A nanobody against a cyclophilin TM1367-like domain

The binder covered a surface of strands and glycine-rich loops, where acidic side chains and arginines lay among small polar residues. This surface belonged to a cyclophilin TM1367-like domain-containing protein from Actinomycetes. All structures and all gains or losses in binding were computed, and none was checked by experiment.

Target sequence: MAKIVITGDRLTVELTAWEKTKAVHGDVTVPLGSVSEVAVVDHPLDAAKGLRAPGTSVPGVTKAGTWISGGERRFVLASRGERAVRITLTGGSHGNFDELVVAVEDPEARAAEIRTAAGR

Starting nanobody: QVQLVESGGGSAQPGGSLRLSCAVSGSIFSTARLGWFRQAPGKQRELVARIIPSIDYINYADSVKGRFTISRDNGWNTVYLQSNSLKPEDSAVYYCNVRQTGPYAAAPKYYWGQGTQVTVSS

In silico complex, binder last:
Amino acid sequence: MAKIVITGDRLTVELTAWEKTKAVHGDVTVPLGSVSEVAVVDHPLDAAKGLRAPGTSVPGVTKAGTWISGGERRFVLASRGERAVRITLTGGSHGNFDELVVAVEDPEARAAEIRTAAGR
Amino acid sequence: QVQLVESGGGSAQPGGSLRLSCAVSGSIFSTARLGWFRQAPGKQRELVARIIPSIDYINYADSVKGRFTISRDNGWNTVYLQSNSLKPEDSAVYYCNVRQTGPYAAAPKYYWGQGTQVTVSS
Repeated sequence: MAKIVITGDRLTVELTAWEKTKAVHGDVTVPLGSVSEVAVVDHPLDAAKGLRAPGTSVPGVTKAGTWISGGERRFVLASRGERAVRITLTGGSHGNFDELVVAVEDPEARAAEIRTAAGR
Repeated sequence: QVQLVESGGGSAQPGGSLRLSCAVSGSIFSTARLGWFRQAPGKQRELVARIIPSIDYINYADSVKGRFTISRDNGWNTVYLQSNSLKPEDSAVYYCNVRQTGPYAAAPKYYWGQGTQVTVSS
């Protein structure tokens, strides 16, 4: 399961080796100041909409990778029955993603940590 | 819920200016993100400018920095895009956008206007 690591002014979603393979993506690092909103979501697979870049999509079962819809890019990493954090980013020139939706252990605690660190 | 109507598009000469307006009706929440996107024929829709009021943030695409200015009126009734020093590459349909999460909604909702054409002669 992915981990949220906050070091200095950076937020990193650390992926396991298996998760990197399924998502066709490395760890995701963003400036902590680019975080605009954090929520806990019960149905993270619903975030995987629009065009998909190379990655894994088994509908209703698991999603890993990048989705593009409405001019925005989302990183989704979750399986059925998992709850996730949704991290909304300022996007644009400060990072590649507008949103991260990632299954993590104890998502309420992780969301609270991110909000506190980002000043949200 | 939220309706958006763009205006102010049209034709311009290179180096000219246009002011785009977006009339916003409906309920706007503190979570709202407002912006302008554009789409040229055969290309994907791209961000031009965005305001995120909750964190006092404004961002511009690199291609328009220093030339375009996004702004809004009090009460969030109108969002503007002042588009100066126009280039043929700025020709596109320009869309106003609102993204927000309601007080009890789990997922964000996206609202789009019908678009306004900007054409800059070469």

Residues are numbered sequentially along each chain, without an antibody numbering scheme. Mutations always refer to the binder.

1. N to S at position 59 (CDR2), together with T to I at position 101 (CDR3), greatly underperformed the starting design in silico. N59 had only grazed the target's G91, G92 and S93, and T101 its E37 and R86. The variant could not be placed reliably, a loss that such light contacts did not explain.

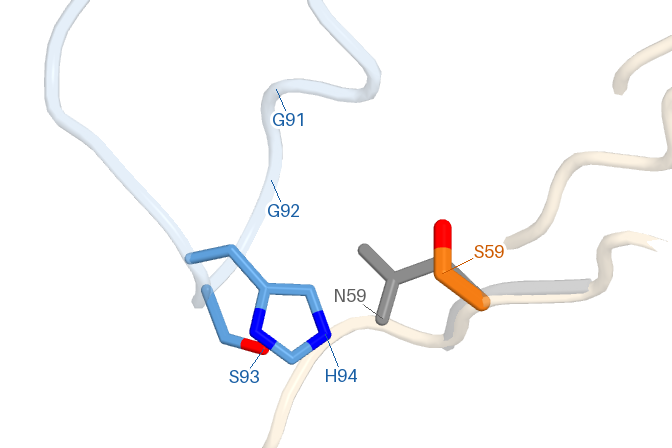
N to S at position 59, overlaid on the earlier pose near target G91, G92 and S93, with the old side chain gray, the new one orange and target residues blue. The close-ups each come from a single predicted structure, whose polar contacts are dashed; a bond that most other predictions lack is treated as absent in the text.

2. R to G at position 33 (CDR1) and P to K at position 108 (CDR3) were predicted to weaken binding sharply. R33 had rested on target T88 and hydrogen-bonded to the L89 backbone, while P108 lay against R86. The variant sat differently, with a backbone hydrogen bond from G33 to target G70 and a salt bridge from K108 to D98. These new bonds apparently did not make up for the old arrangement.

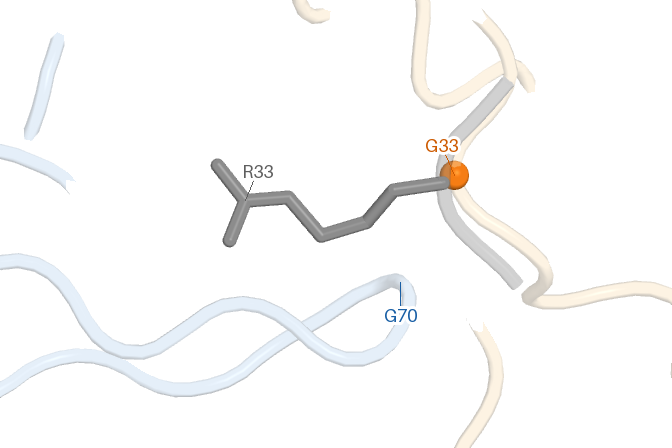
R to G at position 33 near target G70, with the old binder overlaid on the new pose.

3. With R to H at position 50 (CDR2) and Y to N at position 110 (CDR3), the design came out far behind in the prediction. R50 had formed salt bridges with target E72 and D98 and a hydrogen bond to the T90 backbone. Y110 had lain against E72 and hydrogen-bonded to it and to R74. No dependable pose remained, perhaps because both replacements had less reach.

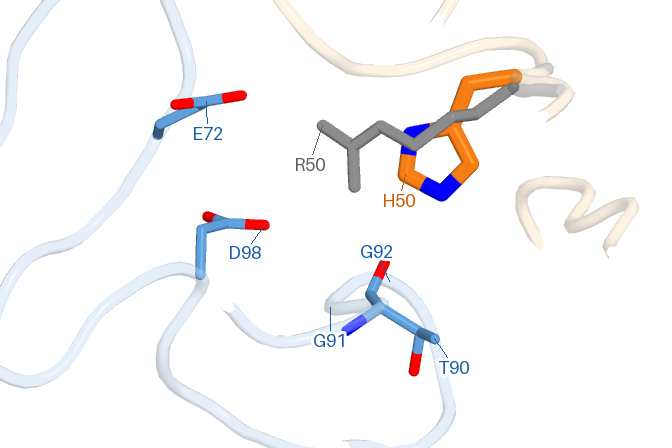
R to H at position 50, overlaid on the earlier pose near target E72, T90 and D98.

4. Y to V at position 57 (CDR2) and P to L at position 108 were predicted to diminish binding greatly. The tyrosine ring had covered target T90, and the proline had touched R86. The variant had no well-defined placement. Losing either the flat ring or proline's restraint on the loop could have been responsible.

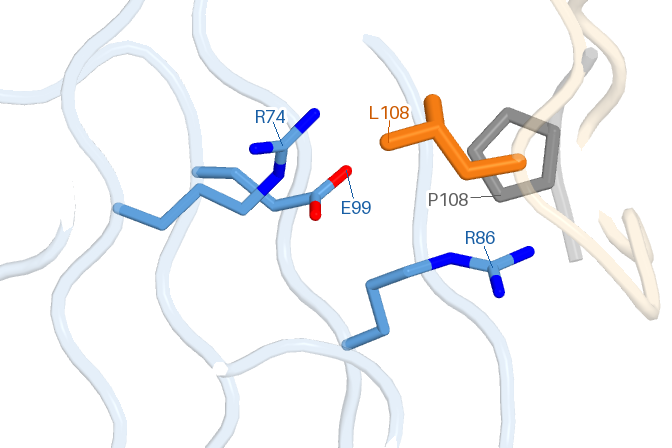
P to L at position 108, overlaid on the earlier pose near target R74, R86 and E99.

5. Y to R at position 57, alone, underperformed by a wide margin in silico. The tyrosine's contact with target T90 gave way to an uncertain pose, suggesting that a flexible, charged chain was a poor substitute for a ring there.

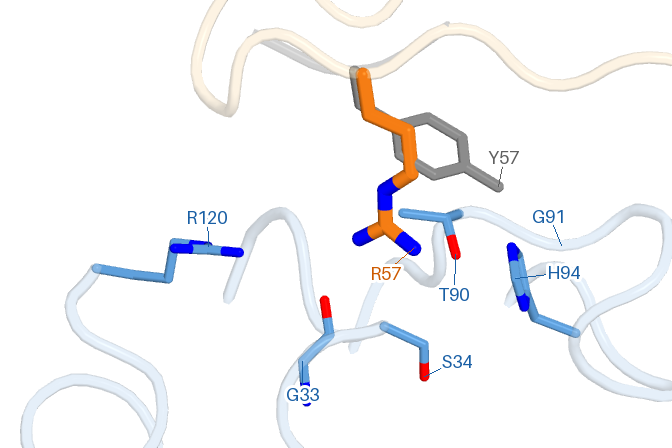
Y to R at position 57, overlaid on the earlier pose near target T90, G91 and H94.

6. R to F at position 50 was predicted to weaken binding severely, and the variant found no convincing pose. Phenylalanine could supply neither arginine's salt bridges to target E72 and D98 nor its hydrogen bond to T90, and probably suited this polar patch badly.

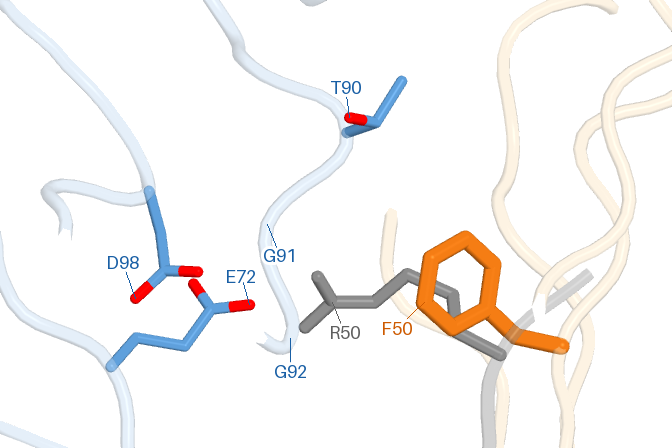
R to F at position 50, with target E72, T90 and D98.

7. R to N at position 50 was predicted to strengthen binding. The salt bridges from this position disappeared, and N50 hydrogen-bonded to the backbone of target G91. As the binder shifted, its R33 left T88 and L89 to pair with D98, its R99 bonded to the L89 backbone, and its T101 settled against R86. Framework F37 lost touch with target G71. Positive charge was thus dispensable at position 50, and a small amide may have fitted where the rings of histidine and phenylalanine could not. This became the best design so far.

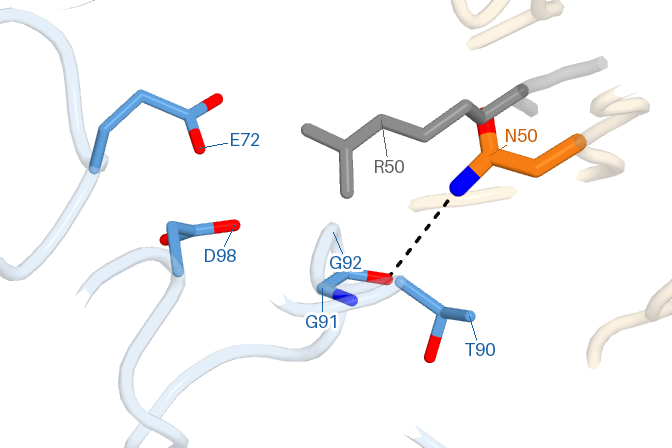
R to N at position 50, with target E72, T90, G91 and D98.

8. T to V at position 101 came out behind the best design so far in the prediction. Valine lay against target R86 just as threonine had, but the binder's R33 lost its salt bridge to D98. The two side chains are similar in shape, so the missing hydroxyl may have mattered indirectly.

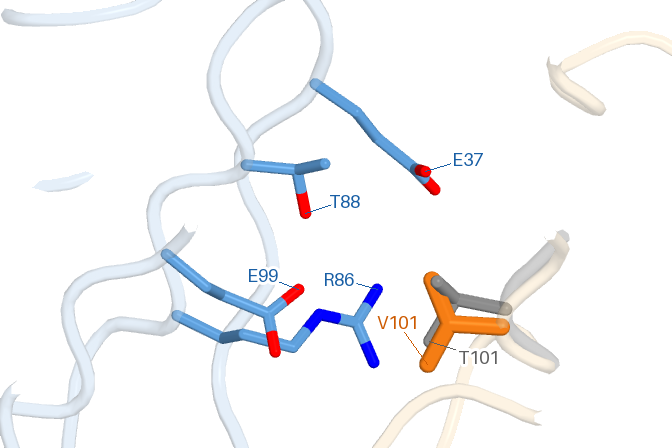
T to V at position 101, with target E37, R86, T88 and E99.

9. Y to E at position 57 heavily underperformed in silico. Without the ring on target T90, the binder could not be positioned with confidence. Both charges had now fared poorly here, which pointed to a need for packing.

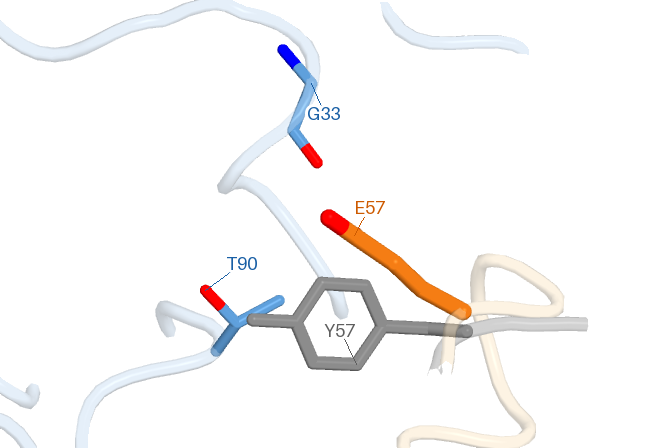
Y to E at position 57, overlaid on the earlier pose near target G33 and T90.

10. Y to G at position 104 (CDR3) was predicted to boost binding. The tyrosine had merely brushed target V41, whereas glycine took over a backbone hydrogen bond to R86 from the binder's A105. In the shifted pose, the binder's R99 gained a salt bridge to E72 and a hydrogen bond to the D98 backbone, and T101 reached E37. The R33 salt bridge and the contact of framework L47 with target G92 were lost. Removing a bulky, little-used side chain plausibly let the loop settle better, and G104 was carried forward alongside N50.

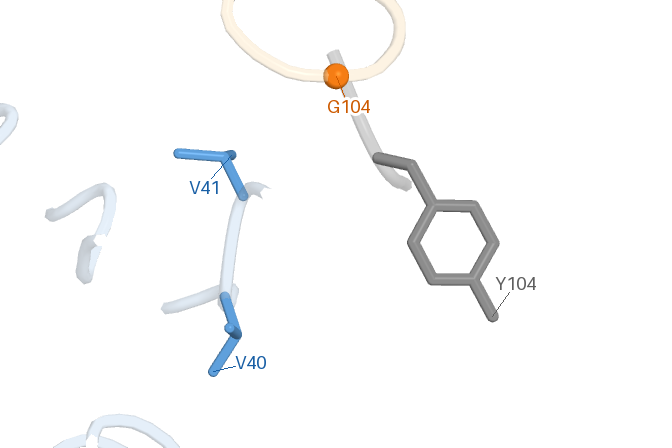
Y to G at position 104, with target V40 and V41.

11. I to V at position 55 (CDR2), combined with A to M at position 105 (CDR3), came out far behind the best design so far in the prediction. Valine kept isoleucine's contacts with target S36 and R120. A105 had nestled against V41, P44, D46 and A47, but M105 made only a backbone hydrogen bond, to R86 instead of R74. The binder moved, and its R99 lost backbone bonds to L89 and D98. Methionine may have been too large, although neither mutation was tested alone.

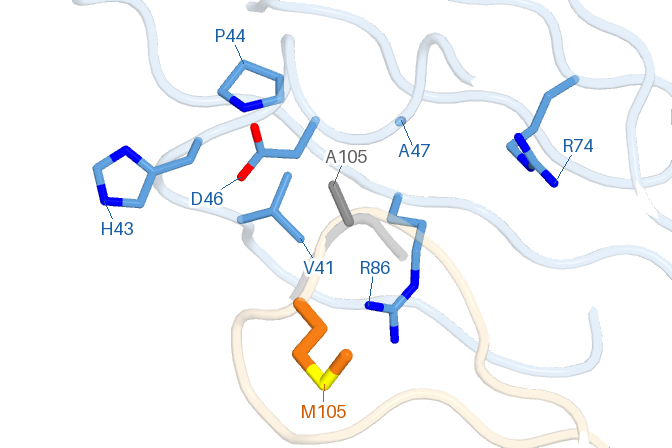
A to M at position 105, with target V41, P44, D46, A47, R74 and R86.

12. T to V at position 101, now in the design carrying G104, was predicted to diminish binding greatly. Threonine had touched target E37, R86 and T88, while valine retained only R86. The binder shifted, and its T31, R33 and R99 each lost a hydrogen bond, although new salt bridges formed. As in trial 8, these polar surroundings seemed to prefer a hydroxyl to a methyl group.

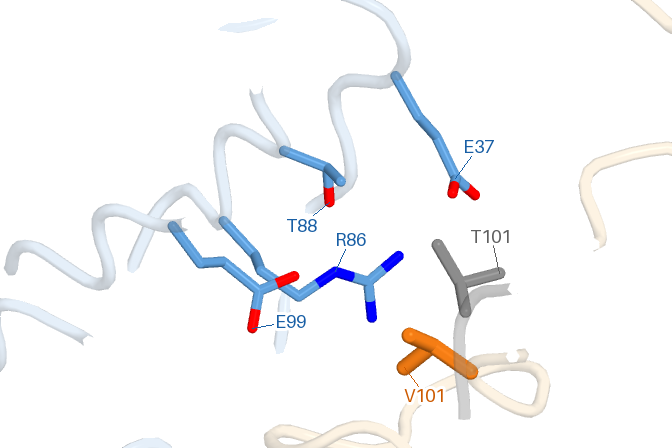
T to V at position 101, with target E37, R86 and T88.

13. Y to H at position 57 and K to D at position 109 (CDR3) together outperformed the best design so far in silico. Histidine preserved ring packing on target T90, and neither residue at position 109 made lasting contact. With the pose adjusted, the binder's R33 gained hydrogen bonds to S36 and the L89 backbone, and its N59 gained one to the T90 backbone. Its T31 lost a bond to E37, and R99 lost those to L89 and D98. Both mutations were kept, though their contributions could not be separated.

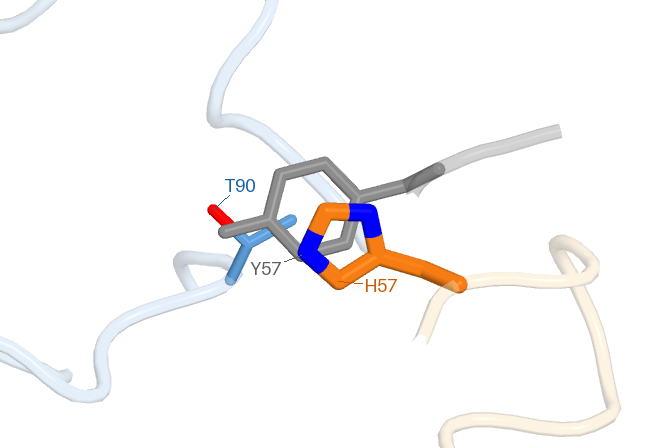
Y to H at position 57, with target T90.

14. P to Y at position 108 was predicted to weaken binding drastically. Proline had by now come to rest on target R74, and the tyrosine variant had no trustworthy pose. Together with the less conclusive paired mutations to lysine and leucine, this suggested a need for a compact residue that stiffened the loop.

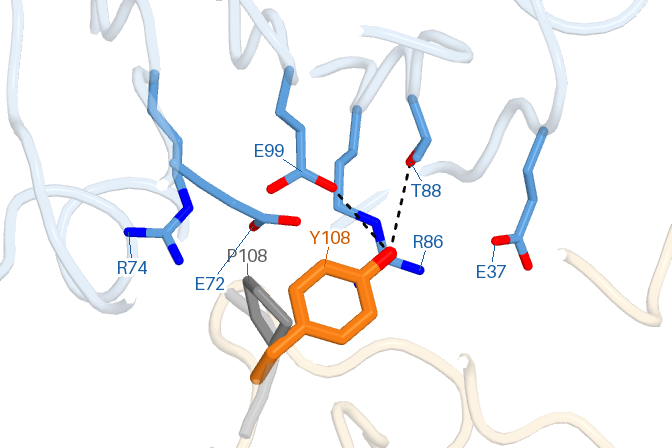
P to Y at position 108, with target E72, R74 and R86.

15. R to N at position 33 left the design far behind in the prediction, with no reliable placement. Arginine had hydrogen-bonded to target S36 and the backbones of L89 and T90. Asparagine, like glycine earlier, was probably too short to span these partners.

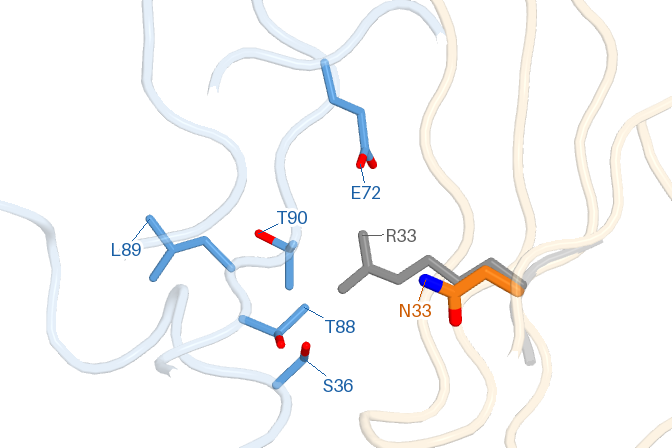
R to N at position 33, overlaid on the earlier pose near target S36, L89 and T90.

The best design overall came from trial 13 and carried N50, H57, G104 and D109. It had a confidently modelled interface and far outperformed the starting nanobody in silico.

Final nanobody: QVQLVESGGGSAQPGGSLRLSCAVSGSIFSTARLGWFRQAPGKQRELVANIIPSIDHINYADSVKGRFTISRDNGWNTVYLQSNSLKPEDSAVYYCNVRQTGPGAAAPDYYWGQGTQVTVSS

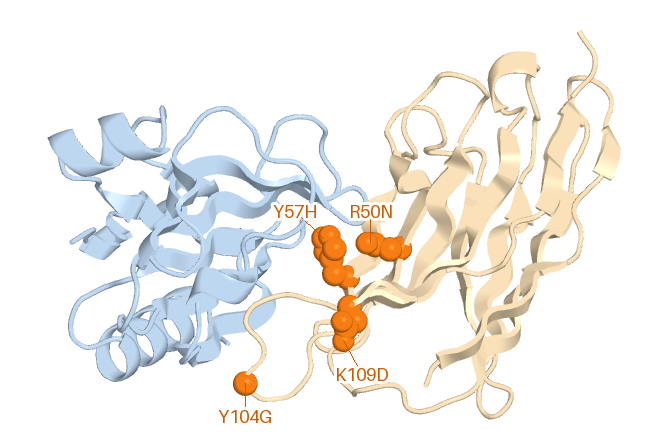
The final complex, with the target pale blue, the binder pale orange and side chains that differ from the start as orange spheres.

For this target, the predictions favored a long hydrogen-bond donor at binder position 33, reaching S36, L89 and T90, and a ring at position 57 lying on T90. They preferred a small amide at position 50, threonine at 101 beside R86, glycine at 104 and proline at 108 against R74. The modelled interface also rested on binder residues never varied alone: R99 paired with target E72 and E99, Y110 bonded to E72 and R74, I55 lay on S36 and R120, and A106 fitted against V41, P44, D46 and A47. The predictions argued against shortening R33, rings at 50, arginine or glutamate at 57, nonpolar replacements at 101, and bulky side chains at 104, 108 and possibly 105.